# Sequential changes in a minibinder against a Flavobacteriales putative zinc protease domain

The target is a putative ATP-dependent zinc protease domain-containing protein from unclassified Flavobacteriales, and the binder is a 67-residue minibinder.

Target sequence: MITKRAIIGRIEKVDLPDLELFGIDAKVDTGAYSSAIHCHYIKENYEEKIVSFKLLDPSHPNYNNKEIKLTDYAKVKVKSSSGTSQNRYKINTTIIIGNKSYKTNFTLTNRSKMRNPILLGRKVFSKRFFVDASQKYILNK

Starting design, the first running best: DEEDEEEEALLAELLELVRLFRAANQRLLARRRRNGPGIRTAEDIADERAYAEYRRRYKAVARRRAQ

Here is the predicted structure of the unmutated complex.
């Protein structure tokens, strides 16, 4: 039986309702395994085992100025495009792409002034979507 | 079967709540951009209440789907 997969463009509107981010651009990053989201700061309190962060930059239209504090996080190594390993915090969340809901995870990065602060890695879209790099916003967003 | 139908119903409810949650959020953000900081209208108060209600219902449905 052939499984039909929807087609997504190189950028799509997604919802991250656990993070209270809605209708936000996410770039499909075929060169990355792990998904990433930019935070303008990320802090760990080692004594309390809490990670604290604010998503995006203050200039972003979806910025909500909420400090998120989580105890359920992991530290992971993520390879960069140069092959260098970096330690990152990883959080679990729900993503809505089109009319489907997925449980996934994002690594937290601090890279100011990213054009696309939300990157979807192959872990999210491999075996779920075909990617048409010539298009954007195929899912009517 | 009945488990598949229940899962479809829960997913449909979750997606509808996210749609409402998103719409309230977008109205609040748009008015903030239009009106600037420090101005809070009656529509803002109503949308804040709706937003909080949709957040509560979303979390409840998400918990049921996880079980």

Structures and binding changes alike are computed, the changes being read from how a structure prediction model rates each mutant's interface; nothing here is measured.

## 1. p.Arg55Tyr

The change p.Arg55Tyr, on the binder's second helix, is predicted to impair binding severely. In the starting design, Arg55 lies against target Glu20 and forms a salt bridge with it, although target Lys66, of like charge, is also close. The model finds no dependable placement for the mutant, so the contacts of Tyr55 cannot be read. A likely reason is that tyrosine, being uncharged, cannot replace the salt bridge. The starting design remains the running best.

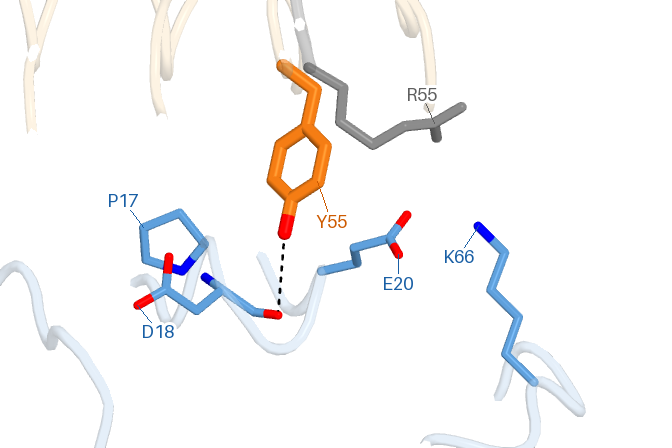
Close-up of p.Arg55Tyr with the old side chain in gray, the new one in orange and target residues Pro17, Asp18, Glu20 and Lys66 in blue. Only one of the repeated predictions is pictured each time, with dashes for its possible hydrogen bonds; the discussion ignores those that don't recur across predictions.

## 2. p.Leu15Ser

With p.Leu15Ser, on the first helix, predicted binding is greatly reduced. Leu15 rests on target Ile96, in a strand, and Asn99, in a loop. Serine is smaller and polar, so it probably gives Ile96 too little greasy surface to pair with. The mutant's modelled position is too uncertain to show what Ser15 touches, and the change is not kept.

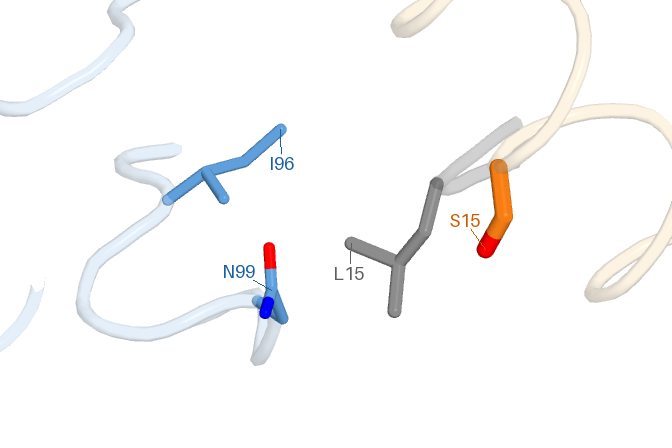
Close-up of p.Leu15Ser beside target residues Ile96 and Asn99.

## 3. p.Tyr58Lys

The change p.Tyr58Lys, on helix 2, is predicted to impair binding by a wide margin. Tyr58 sits against target Pro17 and Asp18 and hydrogen-bonds to Asp18. Lysine could in principle attract the acidic Asp18, but it has no aromatic ring to lay against Pro17, and that loss may weigh more. No reliable arrangement emerges for Lys58, so this remains an inference. The running best is still the starting design.

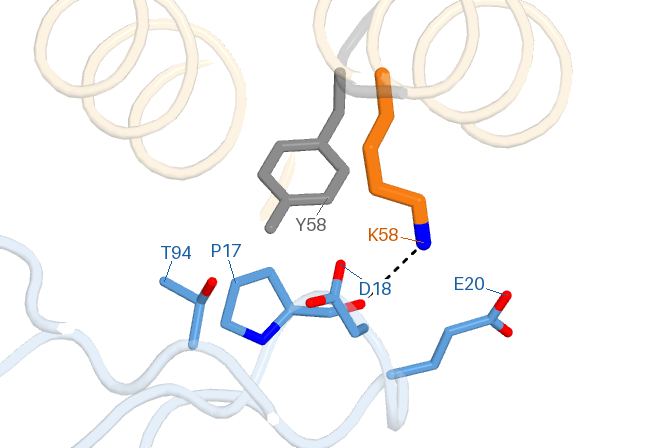
Close-up of p.Tyr58Lys with target residues Pro17, Asp18, Glu20 and Thr94.

## 4. p.Leu14Trp

Predicted binding is reduced in the p.Leu14Trp mutant, plainly rather than drastically. Leu14, on helix 1, is at the edge of the interface, making only marginal contact with target Ile96 and Ser101. Tryptophan is much larger, and its bulk may not fit in the space beside these residues. The mutant's pose is not trustworthy enough to confirm a clash. Leucine stays.

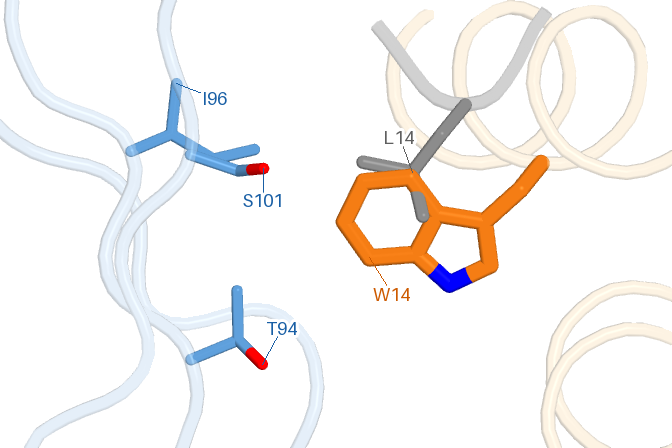
Close-up of p.Leu14Trp near target residues Thr94, Ile96 and Ser101.

## 5. p.Leu11Phe

The change p.Leu11Phe, one helical turn before position 15, is predicted to impair binding, again plainly. Leu11 has only a glancing contact with target Ser101. Phenylalanine adds size and an aromatic ring next to a small polar residue, which possibly offers little to gain and some risk of crowding. The model is unsure how this mutant docks, so the new contacts stay unknown, and the running best is unaltered.

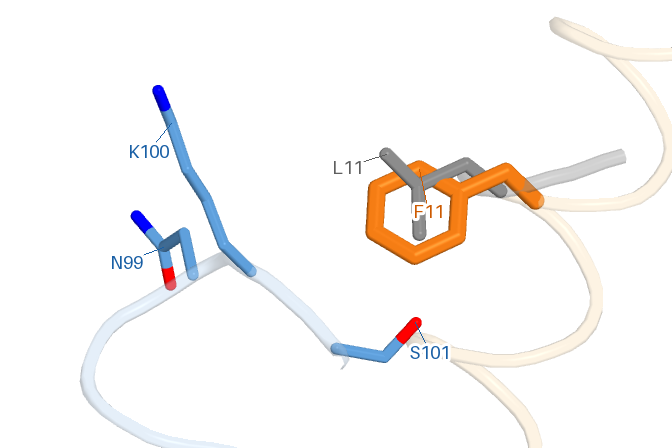
Close-up of p.Leu11Phe with target residues Asn99, Lys100 and Ser101.

## 6. p.Arg55Asn

Position 55 is changed again, this time to asparagine, and p.Arg55Asn is predicted to impair binding heavily. The residue replaced is the same arginine that pairs with target Glu20 while lying near Lys66. Asparagine is polar but neutral and shorter. As with tyrosine, the missing positive charge is the probable cause, since both replacements remove it. The mutant's own contacts cannot be judged, and Arg55 is retained.

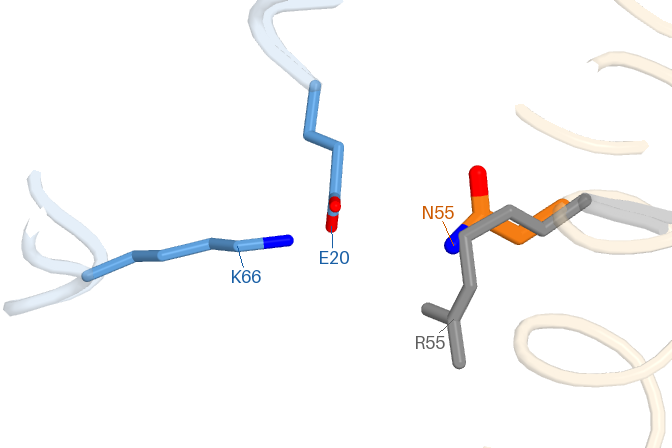
Close-up of p.Arg55Asn with target residues Glu20 and Lys66.

## 7. p.Leu15Glu

In the p.Leu15Glu mutant, predicted binding is reduced by a large amount. The change puts a negative charge where leucine had covered target Ile96 and Asn99. A charged side chain is poorly suited to a greasy neighbor such as Ile96, which presumably explains the loss. No settled pose is available to show where Glu15 goes. The starting design is carried on.

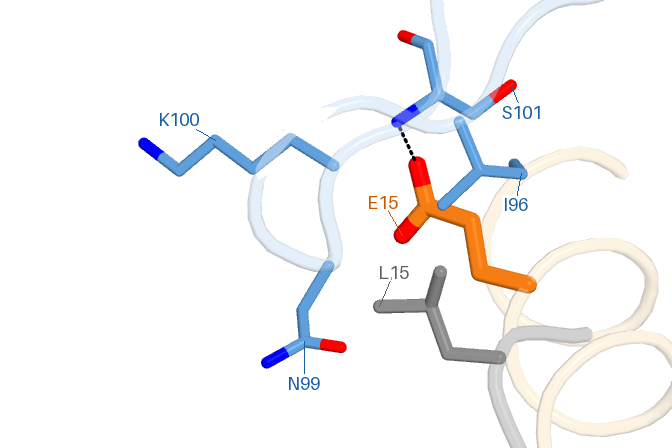
Close-up of p.Leu15Glu with target residues Ile96, Asn99, Lys100 and Ser101.

## 8. p.Tyr58Gln

The change p.Tyr58Gln is predicted to impair binding strongly. Glutamine can still form hydrogen bonds, as tyrosine does with target Asp18, but it lacks the ring that covers Pro17. That fits the result for lysine at this position and suggests that polarity alone does not suffice. The modelled complex is too uncertain to say whether Gln58 reaches Asp18 at all. Tyr58 stays in the running best.

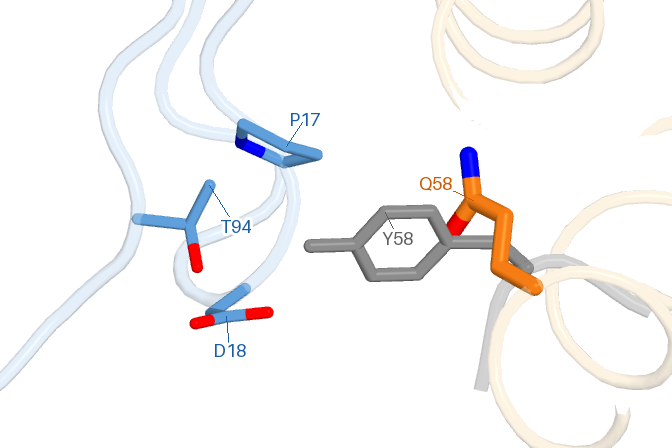
Close-up of p.Tyr58Gln, the mutant laid onto the earlier design's pose, with target residues Pro17, Asp18 and Thr94.

## 9. p.Arg22Glu

Predicted binding is reduced severely by p.Arg22Glu, a charge reversal on helix 1. Arg22 forms a salt bridge with target Asp15 and also lies along target Phe22. Glutamate would bring a negative charge toward the negative Asp15, so attraction likely turns into repulsion. The model gives no firm placement for the mutant, and the change is dropped.

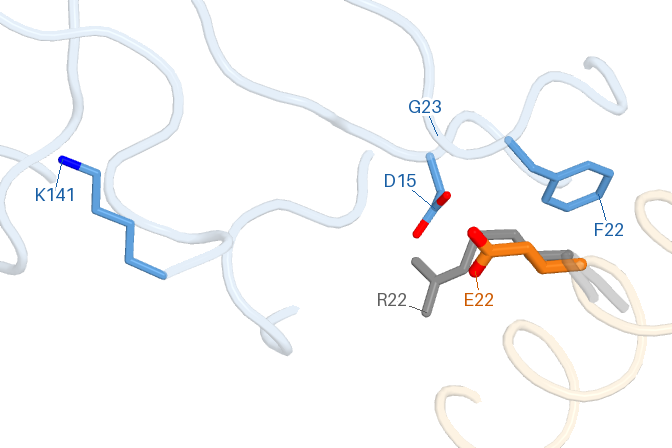
Close-up of p.Arg22Glu with target residues Asp15, Phe22, Gly23 and Lys141.

## 10. p.Leu15Ala

The change p.Leu15Ala is predicted to impair binding greatly. Alanine is nonpolar like leucine but much smaller. Where serine and glutamate also alter polarity, this mutant mainly removes bulk, so the size of the side chain facing target Ile96 and Asn99 appears to matter in itself. Its contacts cannot be read with confidence. The running best keeps Leu15.

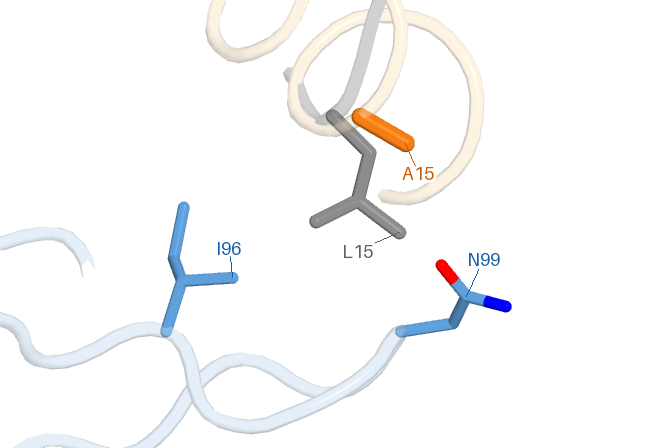
Close-up of p.Leu15Ala, the mutant laid onto the earlier design's pose, with target residues Ile96 and Asn99.

## 11. p.Phe21Val

With p.Phe21Val, on helix 1, predicted binding is reduced, though less than in the severest cases. Phe21 lies against target Glu20 and Phe22. Valine is nonpolar too, but it is smaller and has no aromatic ring, so it probably covers less of target Phe22. How Val21 would sit is left unresolved by the model. The starting design is still the running best.

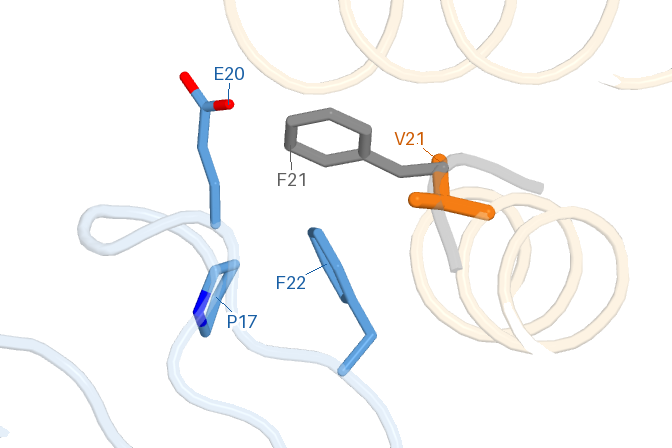
Close-up of p.Phe21Val with target residues Pro17, Glu20 and Phe22.

## 12. p.Arg31Asn

The change p.Arg31Asn, toward the end of helix 1, is predicted to improve binding, and the mutant becomes the new running best. Neither Arg31 nor Asn31 keeps a steady contact with the target. Elsewhere, binder Phe21 now also touches target Pro17, while binder Val18 no longer rests on target Phe22. These small shifts do not explain the gain. The change removes a positive charge away from the contact surface, but whether that matters is unclear.

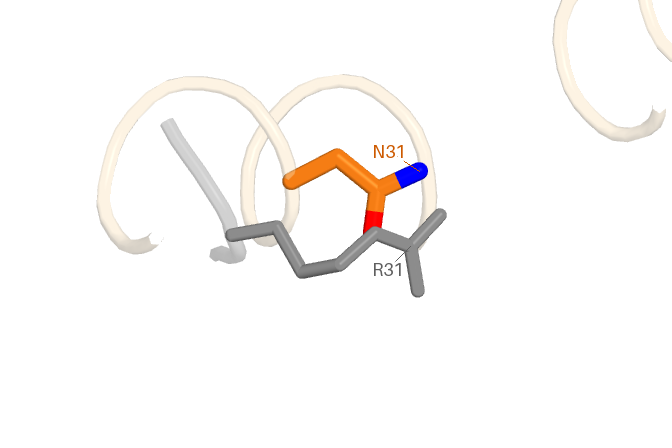
Close-up of p.Arg31Asn, where no target residue is close enough to be drawn.

## 13. p.Leu15Pro

In this mutant of the new running best, p.Leu15Pro, predicted binding is reduced plainly. Here the contacts can be read: Pro15 holds no steady contact with the target, so those to Ile96 and Asn99 are gone. Val18 loses target Asp15 and Pro17, and Phe21 loses Pro17. In return, the side chain of Gln26 hydrogen-bonds to the backbone of target Phe22, while Arg65 comes near the like-charged Lys103. Proline is poorly tolerated inside helices, which may be why neighboring contacts suffer as well. The running best keeps Leu15 and Asn31.

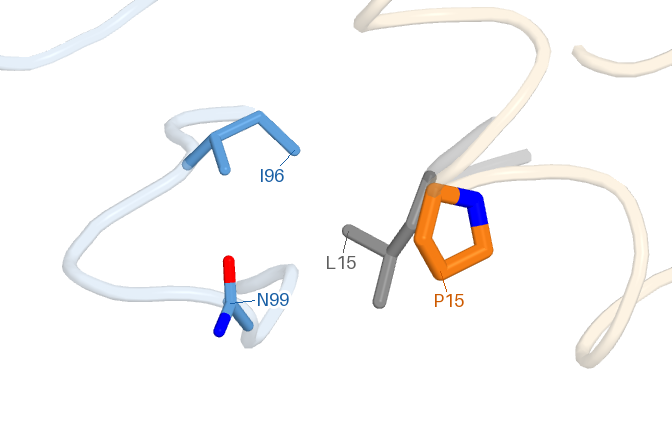
Close-up of p.Leu15Pro with target residues Ile96 and Asn99.

## 14. p.Phe21Glu

The change p.Phe21Glu is predicted to impair binding severely. In the running best, Phe21 covers target Pro17, Glu20 and Phe22. Glutamate loses the aromatic surface and brings a negative charge close to the target's own Glu20, so repulsion is a reasonable explanation. No dependable pose is obtained to test it, and Phe21 remains.

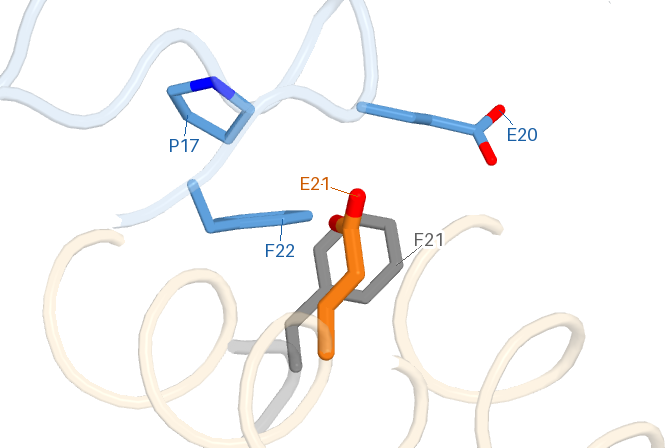
Close-up of p.Phe21Glu, the mutant laid onto the earlier design's pose, with target residues Pro17, Glu20 and Phe22.

## 15. p.Phe21Trp

Predicted binding is improved by p.Phe21Trp, which joins p.Arg31Asn in the new running best. Trp21 touches the same three target residues as Phe21 did: Pro17, Glu20 and Phe22. Binder Val18 also regains its contact with target Phe22. Tryptophan is larger and still aromatic, so it may simply cover this patch more fully, which agrees with the losses seen for valine and glutamate.

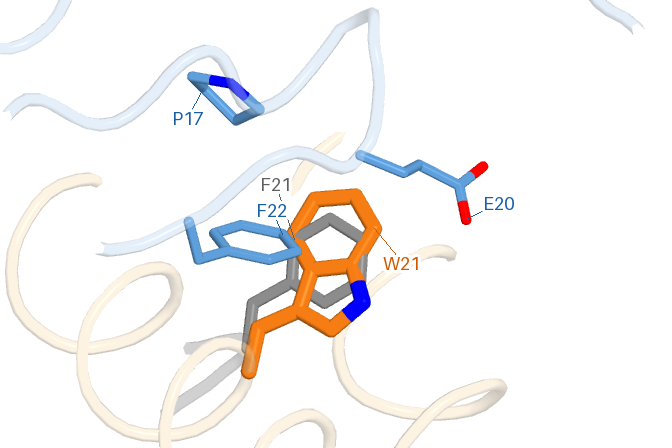
Close-up of p.Phe21Trp with target residues Pro17, Glu20 and Phe22.

## 16. p.Tyr58Asn

The change p.Tyr58Asn is predicted to impair binding by a large margin. In the running best, Tyr58 still covers target Pro17 and hydrogen-bonds to Asp18. Asparagine is polar but short and has no ring, so, like lysine and glutamine, it likely leaves Pro17 uncovered. The mutant's placement is too doubtful to list its contacts, and Tyr58 is kept.

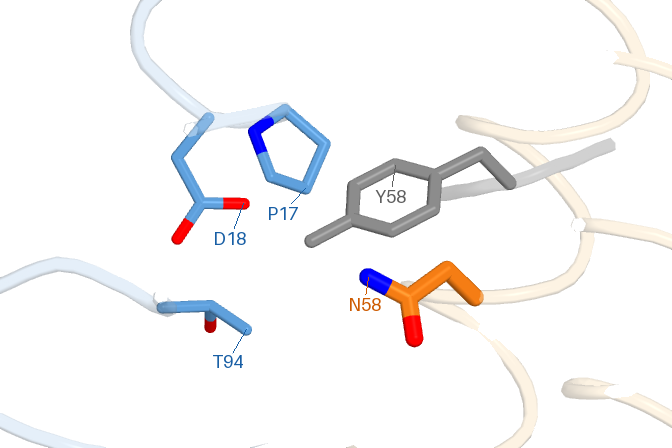
Close-up of p.Tyr58Asn, the mutant laid onto the earlier design's pose, with target residues Pro17, Asp18 and Thr94.

## 17. p.Trp21His

In the p.Trp21His mutant, predicted binding is strongly reduced. Histidine is aromatic, but its ring is smaller and more polar than tryptophan's, so it probably makes a weaker partner for target Pro17 and Phe22. An aromatic ring of any kind is therefore not enough here. The model does not commit to a pose, and the running best retains Trp21.

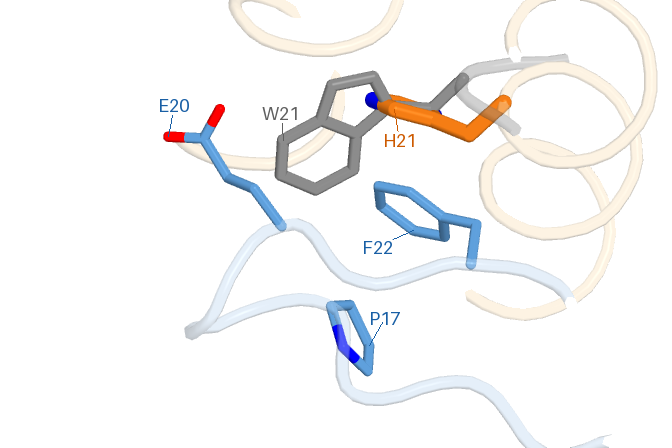
Close-up of p.Trp21His with target residues Pro17, Glu20 and Phe22.

## 18. p.Asn25His

The change p.Asn25His, one turn after Trp21 on helix 1, is predicted to impair binding plainly. Asn25 rests on target Phe22, and His25 does the same, so the listed contacts do not account for the loss. Asn25 stays, and the running best is unchanged.

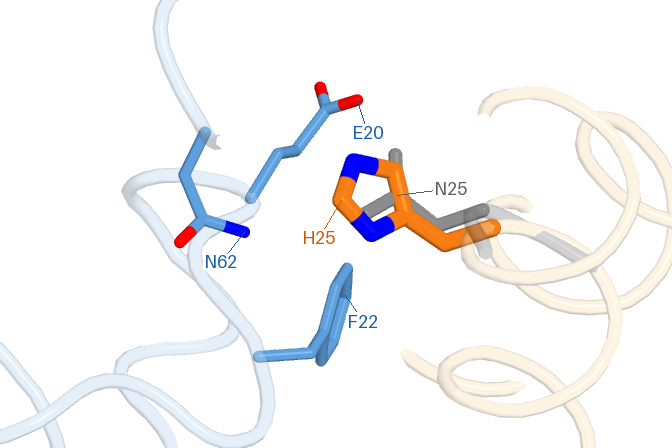
Close-up of p.Asn25His with target residues Glu20, Phe22 and Asn62.

## The final design

The overall best is the mutant carrying p.Phe21Trp and p.Arg31Asn, with predicted binding greatly improved over the starting design.

Final design: DEEDEEEEALLAELLELVRLWRAANQRLLANRRRNGPGIRTAEDIADERAYAEYRRRYKAVARRRAQ

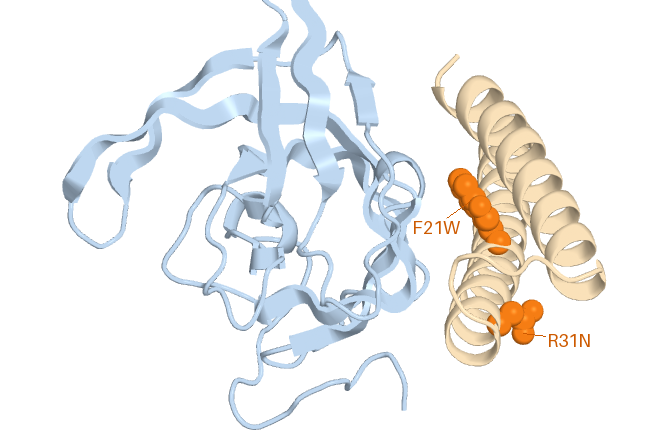
The whole final complex, with the target in pale blue, the binder in pale orange and the side chains that differ from the start as orange spheres.

## What this target wants from a binder

The predictions favor a two-helix surface that combines greasy, aromatic and charged contacts. On helix 1, position 15 wants a leucine-sized nonpolar side chain against target Ile96 and Asn99; serine, alanine, glutamate and proline all lose there. Position 21 wants a large, nonpolar aromatic over Pro17, Glu20 and Phe22, with tryptophan ahead of phenylalanine, and valine, glutamate and histidine worth avoiding. Position 22 appears to need a positive charge facing Asp15, though only the reversal to glutamate is tested.

On helix 2, position 55 favors arginine opposite Glu20, since neutral tyrosine and asparagine both fail. Position 58 favors tyrosine, which pairs a ring over Pro17 with a hydrogen bond to Asp18; lysine, glutamine and asparagine do not substitute. Tyr51, which hydrogen-bonds to Glu20, and Val18, which touches Asp15, Pro17, Phe22 and Ile96, are never varied, so their importance is only suggested by their contacts.

At the margins, larger aromatics at positions 11 and 14 are best avoided, and asparagine is preferred over histidine at 25 for reasons the contacts do not show. Asparagine at 31 is also favored without touching the target, a reminder that a helpful change need not lie in the interface.